Student: The target is the control protein C.SmaI from Enterobacterales.

Target sequence: MPDADICFMDIKEILAENVRSYRNINNLSQEQLAEISGLHRTYIGSVERKERNVTLSTLIILAKALNTSVPKLLTRQGLKNEQG

Starting nanobody sequence: DVQLQESGGGSVQAGGSLTLSCTASGLTYSKYLMGWYRQAPGKERELIATISSGGRTIYKDSVQGRFIITRDNTGDNTKSTVTLQMNRLKPEDTAVYYCNTFNVMTAEDTWGQGTRVTVSS

Predicted complex (target, then binder):
């Protein structure tokens, strides 16, 4: 990707952060999320490391397994207490 | 085609218990996530509890410790039954409860017709 410096609109980063956040909210390890979703653990790890282009079907599977929605997985997370 | 048969539900006083049951048939060769969602009037449908084919459960925080989801798979894998034991029911648990199956290979949902649960004070 020639624009490697454009990072705040990087959908892979948003997805990686949200998958990790929702997994932690649900008290799931990567292995446990793999079991629920039917995805391989190494695939989940690669998503969280921003190393994968995911399909729409994979997004739907992850959202379902994490008790959330595809729009929420692709939207900047607003749950952090950054403003106090 | 996946077909869902729901049972249970009804009216109970606060503090009471109910058991919901859902049998999915026509399951294909795949893994299915199964569970219960609910929808109260004027609110969005929300997850209550799910259980994976391997038995792993996820609960909504407000029902954790009061509701217990269990799952019984048949040996031929074309049929599966989930049960939601609802204890210490509160008026805010009043809703229509929907059984759900989710095929993790195709990303397809099947929804039950809904079972009304009413908890009076």
């Amino acid at each position: 990707m020639p624009d490697a410096d454009i990072c705040f609109m990087d959908i892979k980063e948003i997805l990686a952060e949200n998958v990790r956040s929702y997994r932690n909210i649900n008290n799931l390890s990567q292995e446990q999320l793999a079991e629920i979703s039917g995805l391989h653990r190494t695939y989940i790890g690669s998503v969280e490391r921003k190393e994968r282009n995911v399909t729409l079907s994979t997004l739907i599977i992850l959202a379902k397994a994490l008790n959330t929605s595809v729009p929420k997985l692709l939207t900047r997370q607003g749950l952090k207490n950054e403003q106090g | 085609d996946v077909q869902l048969q729901e049972s249970g539900g009804g009216s109970v006083q606060a503090g009471g218990s109910l058991t919901l049951s859902c049998t999915a048939s026509g399951l294909t060769y795949s893994k299915y996530l199964m569970g219960w969602y609910r929808q109260a009037p004027g609110k969005e449908r929300e997850l209550i509890a799910t259980i994976s084919s391997g038995g792993r459960t996820i609960y909504k925080d407000s029902v954790q410790g009061r509701f217990i989801i269990t799952r019984d798979n048949t040996g031929d894998n074309t049929k599966s039954t989930v049960t939601l034991q609802m204890n210490r029911l509160k008026p805010e648990d009043t809703a229509v409860y929907y059984c759900n199956t989710f095929n993790v290979m195709t990303a397809e949902d099947t929804w039950g017709q809904g079972t009304r649960v009413t908890v009076s004070s």

Tutor: All structures and binding effects here are computed rather than measured, so they may be mistaken.

Student: Numbering each chain sequentially, what is the predicted net effect on binding of V104L in the nanobody?

Tutor: A net gain. In CDR3, valine and leucine both rest against target S37. No new partner appears, but the longer leucine may fill the space more snugly. This variant becomes the parent.

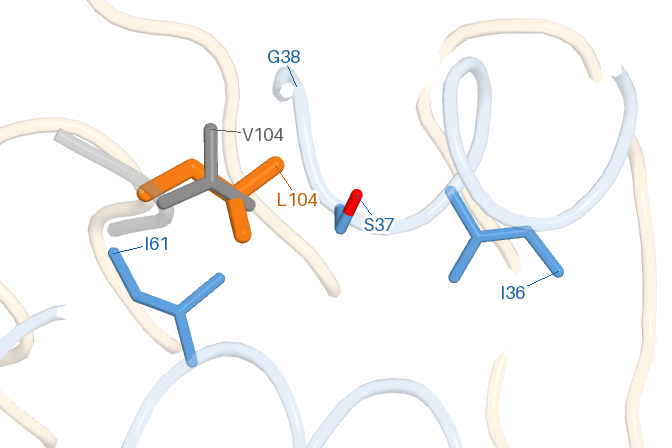
V104L near target I36, S37, G38 and I61, with the old side chain gray, the new one orange and target residues blue. Throughout, dashed lines are the polar contacts of just the one model drawn; only those that persist from model to model count as bonds in the text.

Student: True or false: L33Y, I58F and F102L together weaken predicted binding.

Tutor: True, by a lot. In the parent, L33 in CDR1 packs against target I36 and K64, I58 in CDR2 against N26, I36 and N67, and F102 in CDR3 against I60, I61 and K64. The variant has no reliable placement on the target. With three hydrophobic contacts reshaped at once, this trial cannot assign blame. The parent stays.

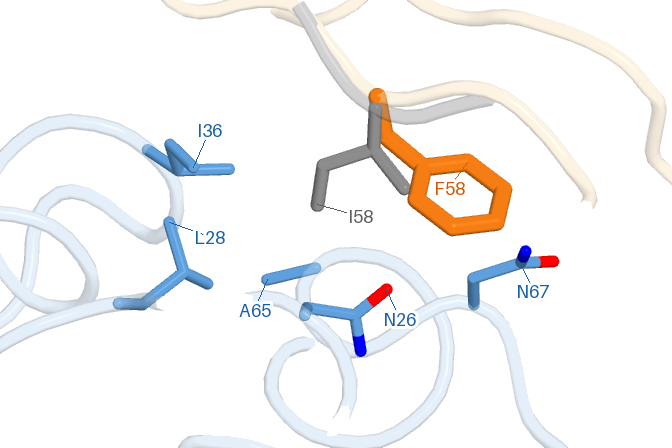
I58F laid onto the parent's pose, near target N26, L28, I36, A65 and N67.

Student: Is the R56N variant modelled as a stronger or weaker binder than the parent?

Tutor: Stronger. The CDR2 arginine forms a salt bridge with target E35 and lies against Q32 and I36. Asparagine keeps that packing and hydrogen-bonds to both Q32 and E35. A compact side chain may suit this helical surface better than a long, flexible one, even without the charge pair. R56N is carried forward.

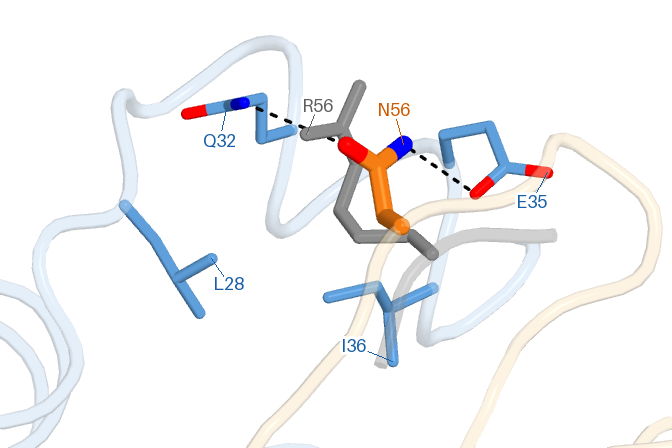
R56N with target L28, Q32, E35 and I36.

Student: How would you classify the computed effect of S53P, N56P and L104F: binding increased, decreased or unchanged?

Tutor: Sharply decreased. In the parent, S53 only grazes target E35, N56 bonds to Q32 and E35, and L104 meets S37. The variant's binding position is uncertain. Two prolines could distort CDR2, and proline cannot make the asparagine's hydrogen bonds, but the bulkier phenylalanine may also contribute. None is kept.

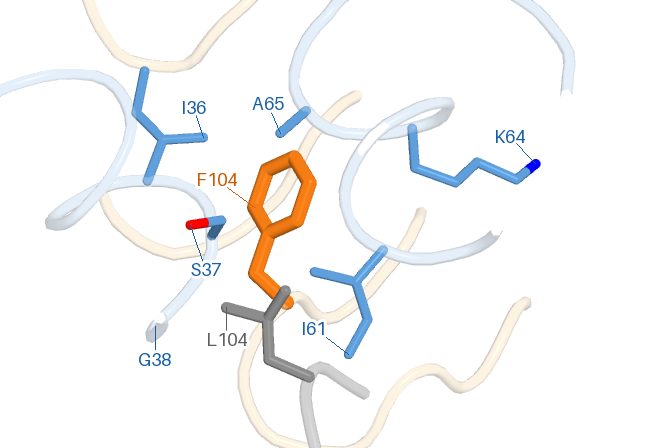
L104F with target I36, S37, G38 and I61 among the residues around it.

Student: What net effect is expected from N100Y?

Tutor: A large loss, so the parent stands. N100 in CDR3 hydrogen-bonds to target K64, and with tyrosine no convincing complex emerges. The ring probably cannot offer a bonding partner where the small amide does.

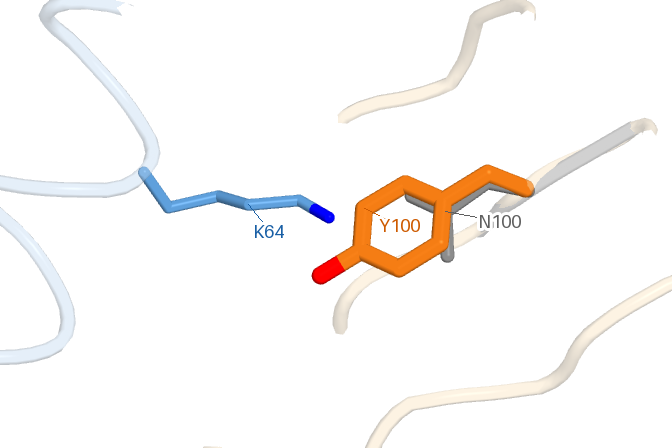
N100Y laid onto the parent's pose beside target K64.

Student: True or false: S52T makes the nanobody a weaker binder in the predictions.

Tutor: True, much weaker. S52 in CDR2 hydrogen-bonds to target E35 and sits against I36. Threonine keeps a hydroxyl, yet the variant finds no dependable pose. Its extra methyl may crowd the site or turn the hydroxyl away. Serine stays.

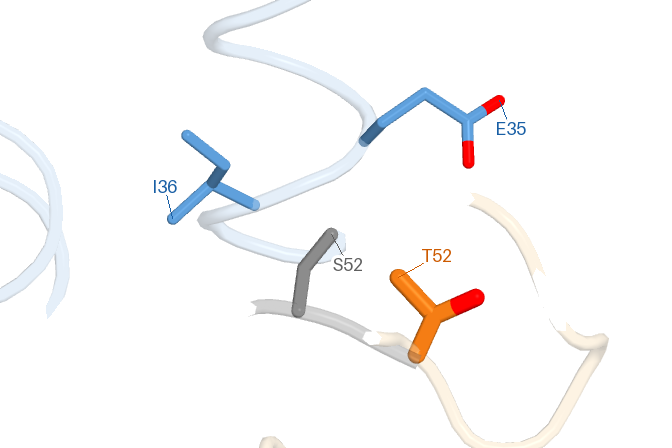
S52T beside target E35 and I36.

Student: Should we expect N100G to bind more strongly or more weakly than the parent?

Tutor: Far more weakly, with no settled pose. Glycine removes the amide that bonds to target K64 and loosens the backbone. Since both enlarging and removing this side chain hurt, excess bulk cannot be the whole explanation. We keep N100.

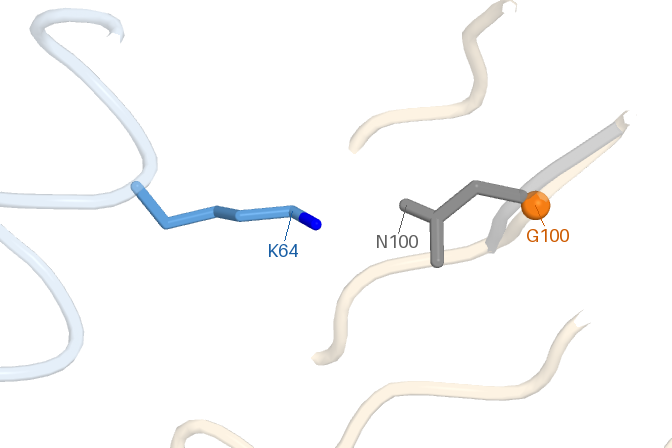
N100G laid onto the parent's pose, with target K64.

Student: Does G54N leave predicted binding increased, decreased or unchanged?

Tutor: Greatly decreased. G54 hydrogen-bonds to target E35 through its backbone, whereas asparagine only brushes that residue. Glycine probably lets CDR2 bend or approach closely enough for the bond, and a polar side chain does not make up for losing it. The parent is unchanged.

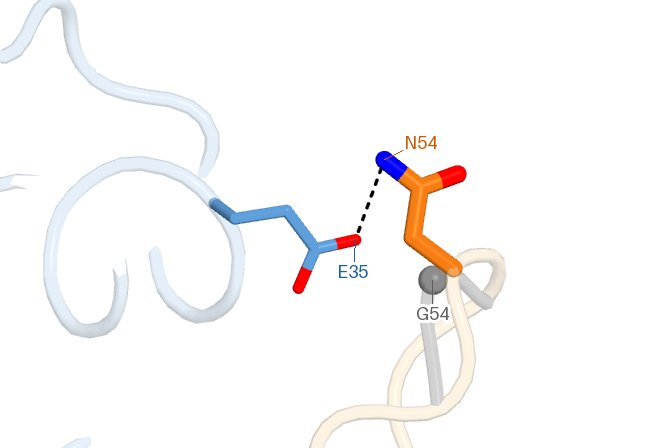
G54N next to target E35.

Student: What is the net computed effect of altering the parent with I58P?

Tutor: A large loss. In the current parent, I58 reaches target N26, L28 and I36. Proline retains only I36, and the nanobody shifts on the target. Its shorter reach and constrained backbone could both be responsible. I58 remains.

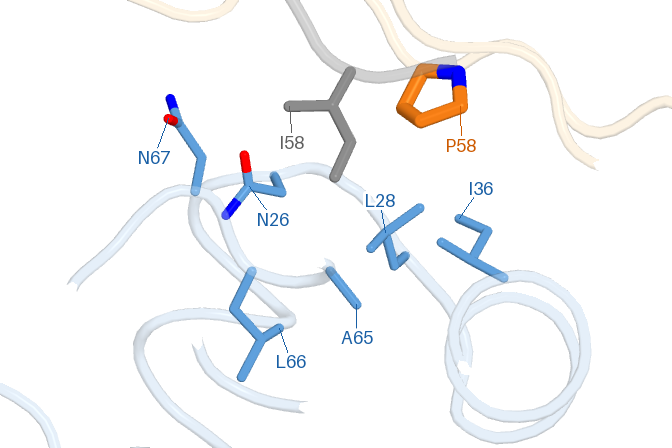
I58P with target N26, L28, I36 and N67 among its neighbours.

Student: True or false: L33T lowers the modelled affinity.

Tutor: True, steeply. L33 lies against target I36, a pairing of two nonpolar side chains, and the threonine variant cannot be placed with confidence. Shorter and more polar, threonine probably covers I36 poorly. It is dropped.

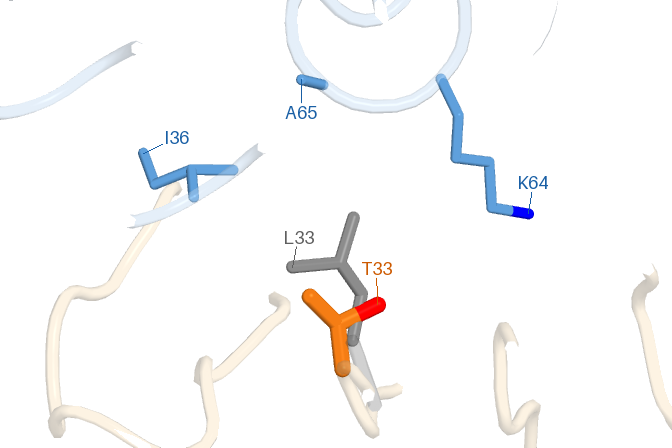
L33T near target I36, K64 and A65.

Student: With S52G, G54S and I58Q together, is the predicted binding stronger or weaker?

Tutor: Much weaker, and no trustworthy pose remains. The parent's S52 and G54 both bond to target E35, while I58 covers N26, L28 and I36. These substitutions remove a hydroxyl, add a side chain at the glycine and make a hydrophobic contact polar. Any of them could matter, and none is adopted.

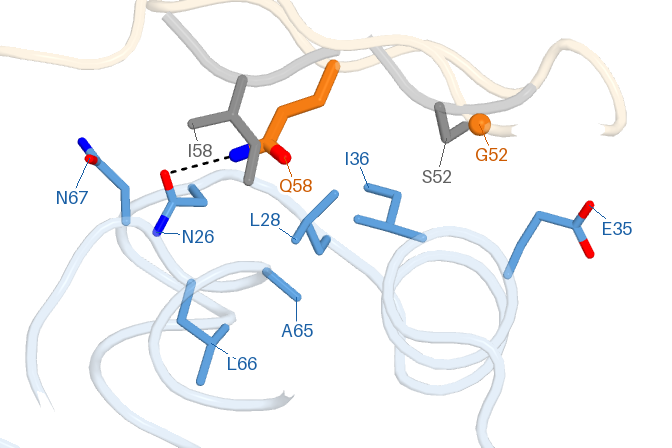
I58Q and S52G with target residues including N26, L28, E35 and I36.

Student: How would you classify F102L by itself: expected binding increased, decreased or unchanged?

Tutor: Heavily decreased. F102 spreads across target I60, I61 and K64 on one helix, and leucine yields no clear binding arrangement. Being hydrophobic is apparently not enough, and the broad ring may be needed. This substitution could account for the second trial's loss, though that does not clear the other two. F102 stays.

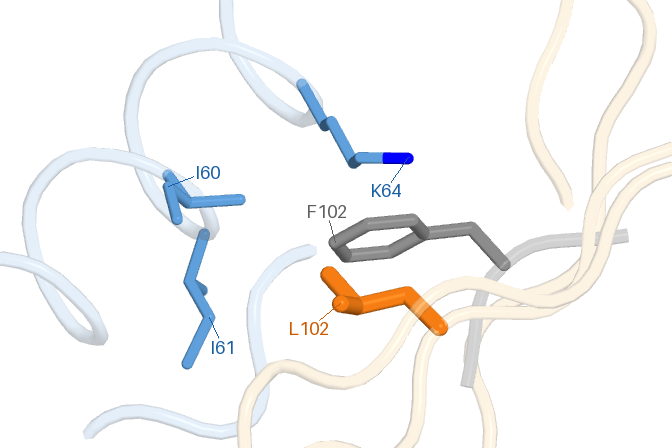
F102L against target I60, I61 and K64.

Student: What net change in binding is predicted for N100A?

Tutor: A large loss, with the pose left in doubt. Alanine adds neither tyrosine's bulk nor glycine's flexibility, but its methyl cannot hydrogen-bond to target K64. The simplest reading of all three variants is that the well-placed amide matters. The parent holds.

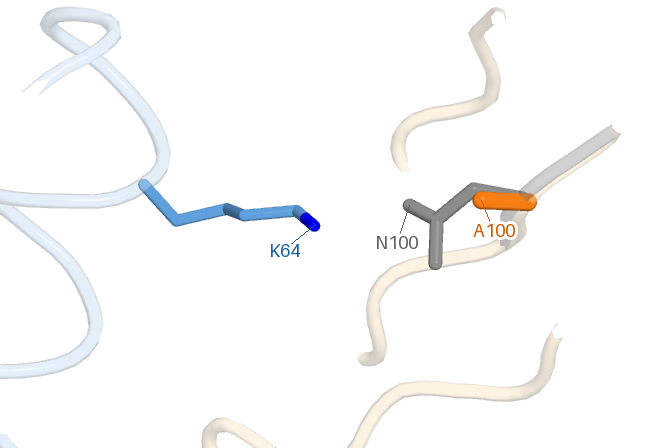
N100A laid onto the parent's pose near target K64.

Student: True or false: F102A is computed to weaken binding.

Tutor: True, severely. A methyl replaces the ring that covers target I60, I61 and K64, and no credible pose results. Together with the leucine variant, this suggests the patch needs a large nonpolar surface. We retain phenylalanine.

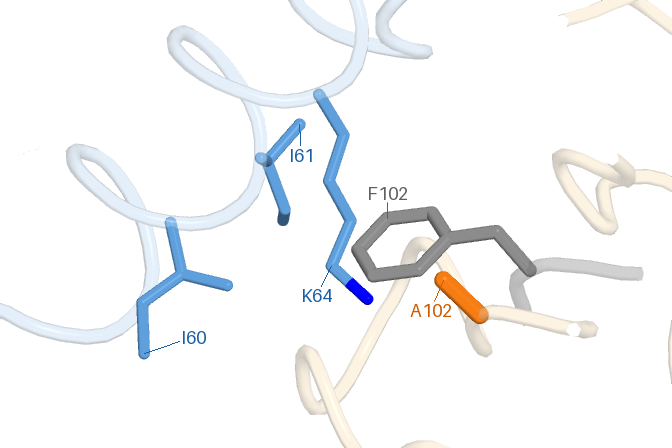
F102A facing target I60, I61 and K64.

Student: Is S52G alone predicted to be stronger or weaker than the parent?

Tutor: Weaker, though less drastically than S52T. Serine's hydrogen bond to target E35 and its packing on I36 disappear, and glycine scarcely reaches E35. The nanobody's N56 gains packing against E35, apparently too little to compensate. The site seems to want a hydroxyl and to tolerate a gap better than extra bulk. S52 is kept.

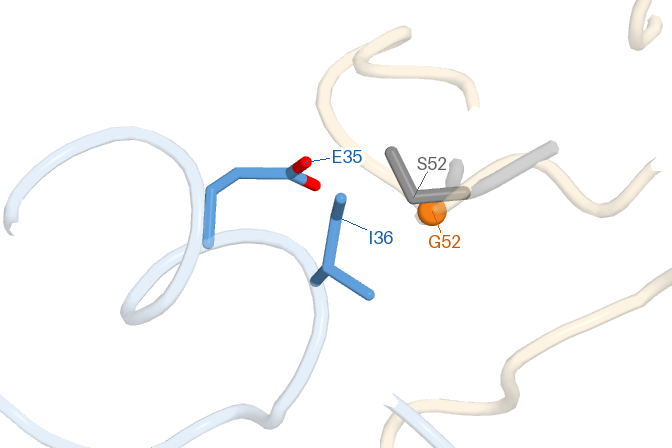
S52G with target E35 and I36.

Student: For L33F, is modelled binding increased, decreased or unchanged?

Tutor: Markedly decreased. Leucine's contact with target I36 gives way to a complex with no well-defined pose. Phenylalanine is also hydrophobic, but may be too large here. Since the smaller threonine fares badly too, leucine's size and shape seem to matter, and it stays.

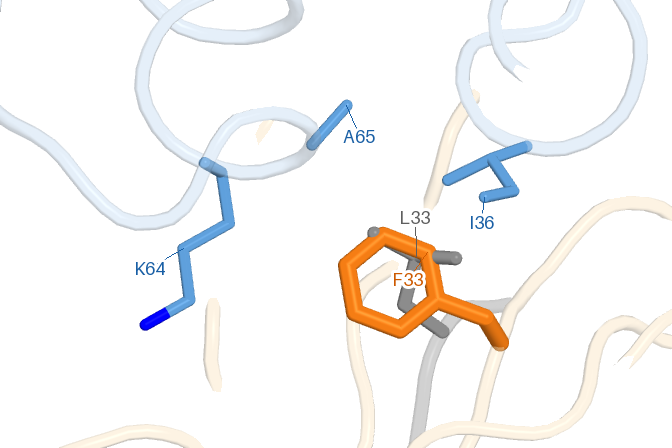
L33F beside target I36, K64 and A65.

Student: What is the expected net effect of S52Y, N100K and L104M?

Tutor: A large loss. In the parent, these positions hydrogen-bond to target E35, hydrogen-bond to K64 and pack against S37, respectively. The variant has no secure placement. Tyrosine may overfill the serine's site, and the new lysine could repel target K64, but the three effects cannot be separated. The parent continues.

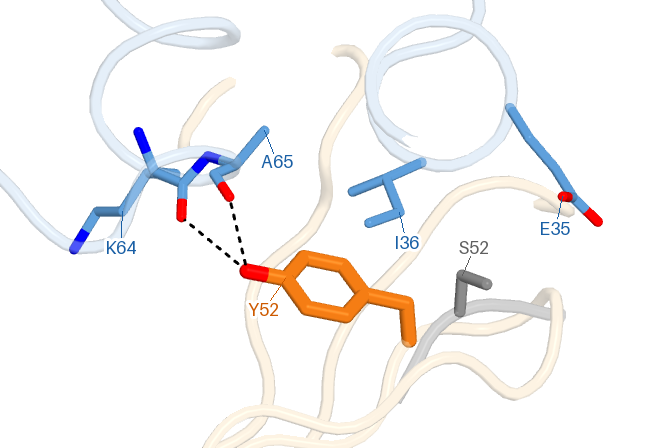
S52Y with target E35, I36, K64 and A65.

Student: True or false: M105R reduces predicted binding.

Tutor: False, the prediction is for a stronger binder. Neither methionine nor arginine at this CDR3 position touches the target consistently, so the contacts do not explain the gain. M105R joins the parent.

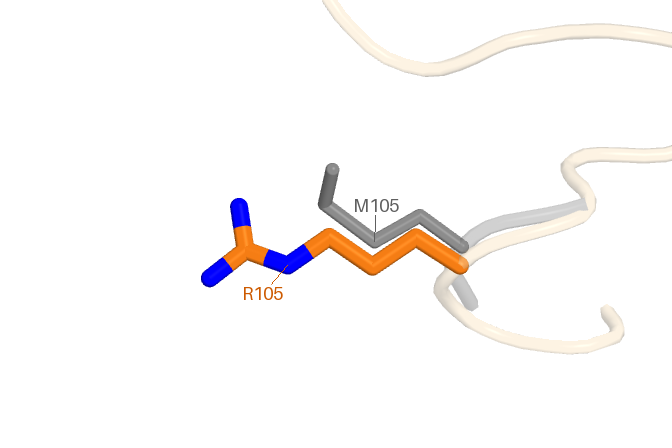
M105R, with no target residue close enough to be drawn.

Student: Does the variant with T50M, S53G and N56V compute as stronger or weaker than the parent?

Tutor: Stronger. T50 in CDR2 has no lasting target contact, whereas methionine reaches K64 and A65. Position 53 only skims target E35 either way. V56 gives up the asparagine's hydrogen bonds but packs against Q32, E35 and I36, and the nanobody's S52 adds packing on E35. Better nonpolar coverage may outweigh the lost bonds, though no single substitution can take the credit. All three are carried forward.

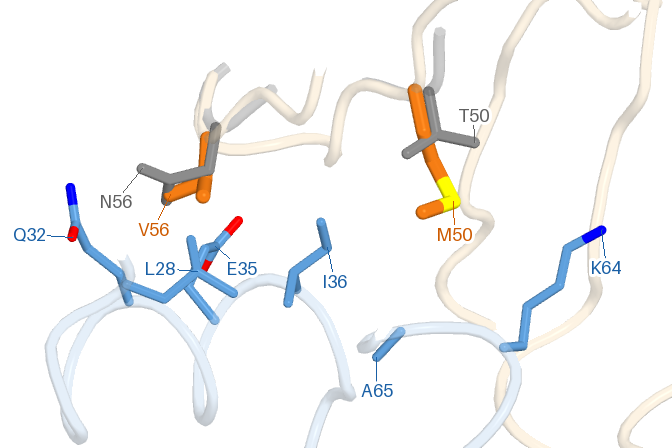
N56V and T50M with target L28, Q32, E35, I36, K64 and A65.

Student: Which design is best overall?

Tutor: That one, which differs from the start by T50M, S53G, R56V, V104L and M105R. It is predicted to bind far better than the starting nanobody, with a confidently modelled interface.

Final sequence: DVQLQESGGGSVQAGGSLTLSCTASGLTYSKYLMGWYRQAPGKERELIAMISGGGVTIYKDSVQGRFIITRDNTGDNTKSTVTLQMNRLKPEDTAVYYCNTFNLRTAEDTWGQGTRVTVSS

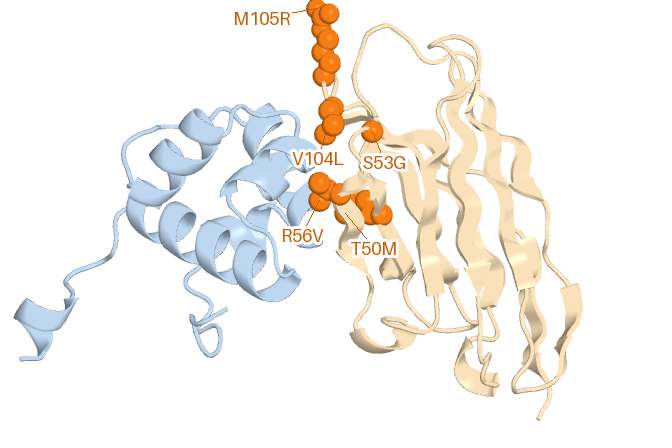
The whole final complex, with the target pale blue, the nanobody pale orange and the side chains that differ from the start as orange spheres.

Student: What does this target want from a binder?

Tutor: The predictions favor a close fit to two helical patches. On one, target E35 takes hydrogen bonds from the nanobody's S52 side chain and G54 backbone, while I36 is surrounded by the aliphatic L33, V56 and I58. Position 56 does well with a compact side chain and need not form a salt bridge. Nearby, leucine is preferred to valine at 104, against target S37.

On the other patch, target I60 and I61 favor the ring of F102, with the nanobody's A107 also touching I60. Target K64 is held by hydrogen bonds from N100 and framework Y37 and a salt bridge from D109. M50 adds packing on K64 and A65, and framework L47 meets target N67. Positions 37, 47, 107 and 109 are never varied, so their roles rest on modelled contacts alone.

The predictions argue against shrinking F102, replacing the N100 amide, enlarging or removing the S52 side chain, giving G54 a side chain, putting proline at 58, or trading L33 for a small polar or aromatic residue. They favor preserving those close contacts and making substitutions around them.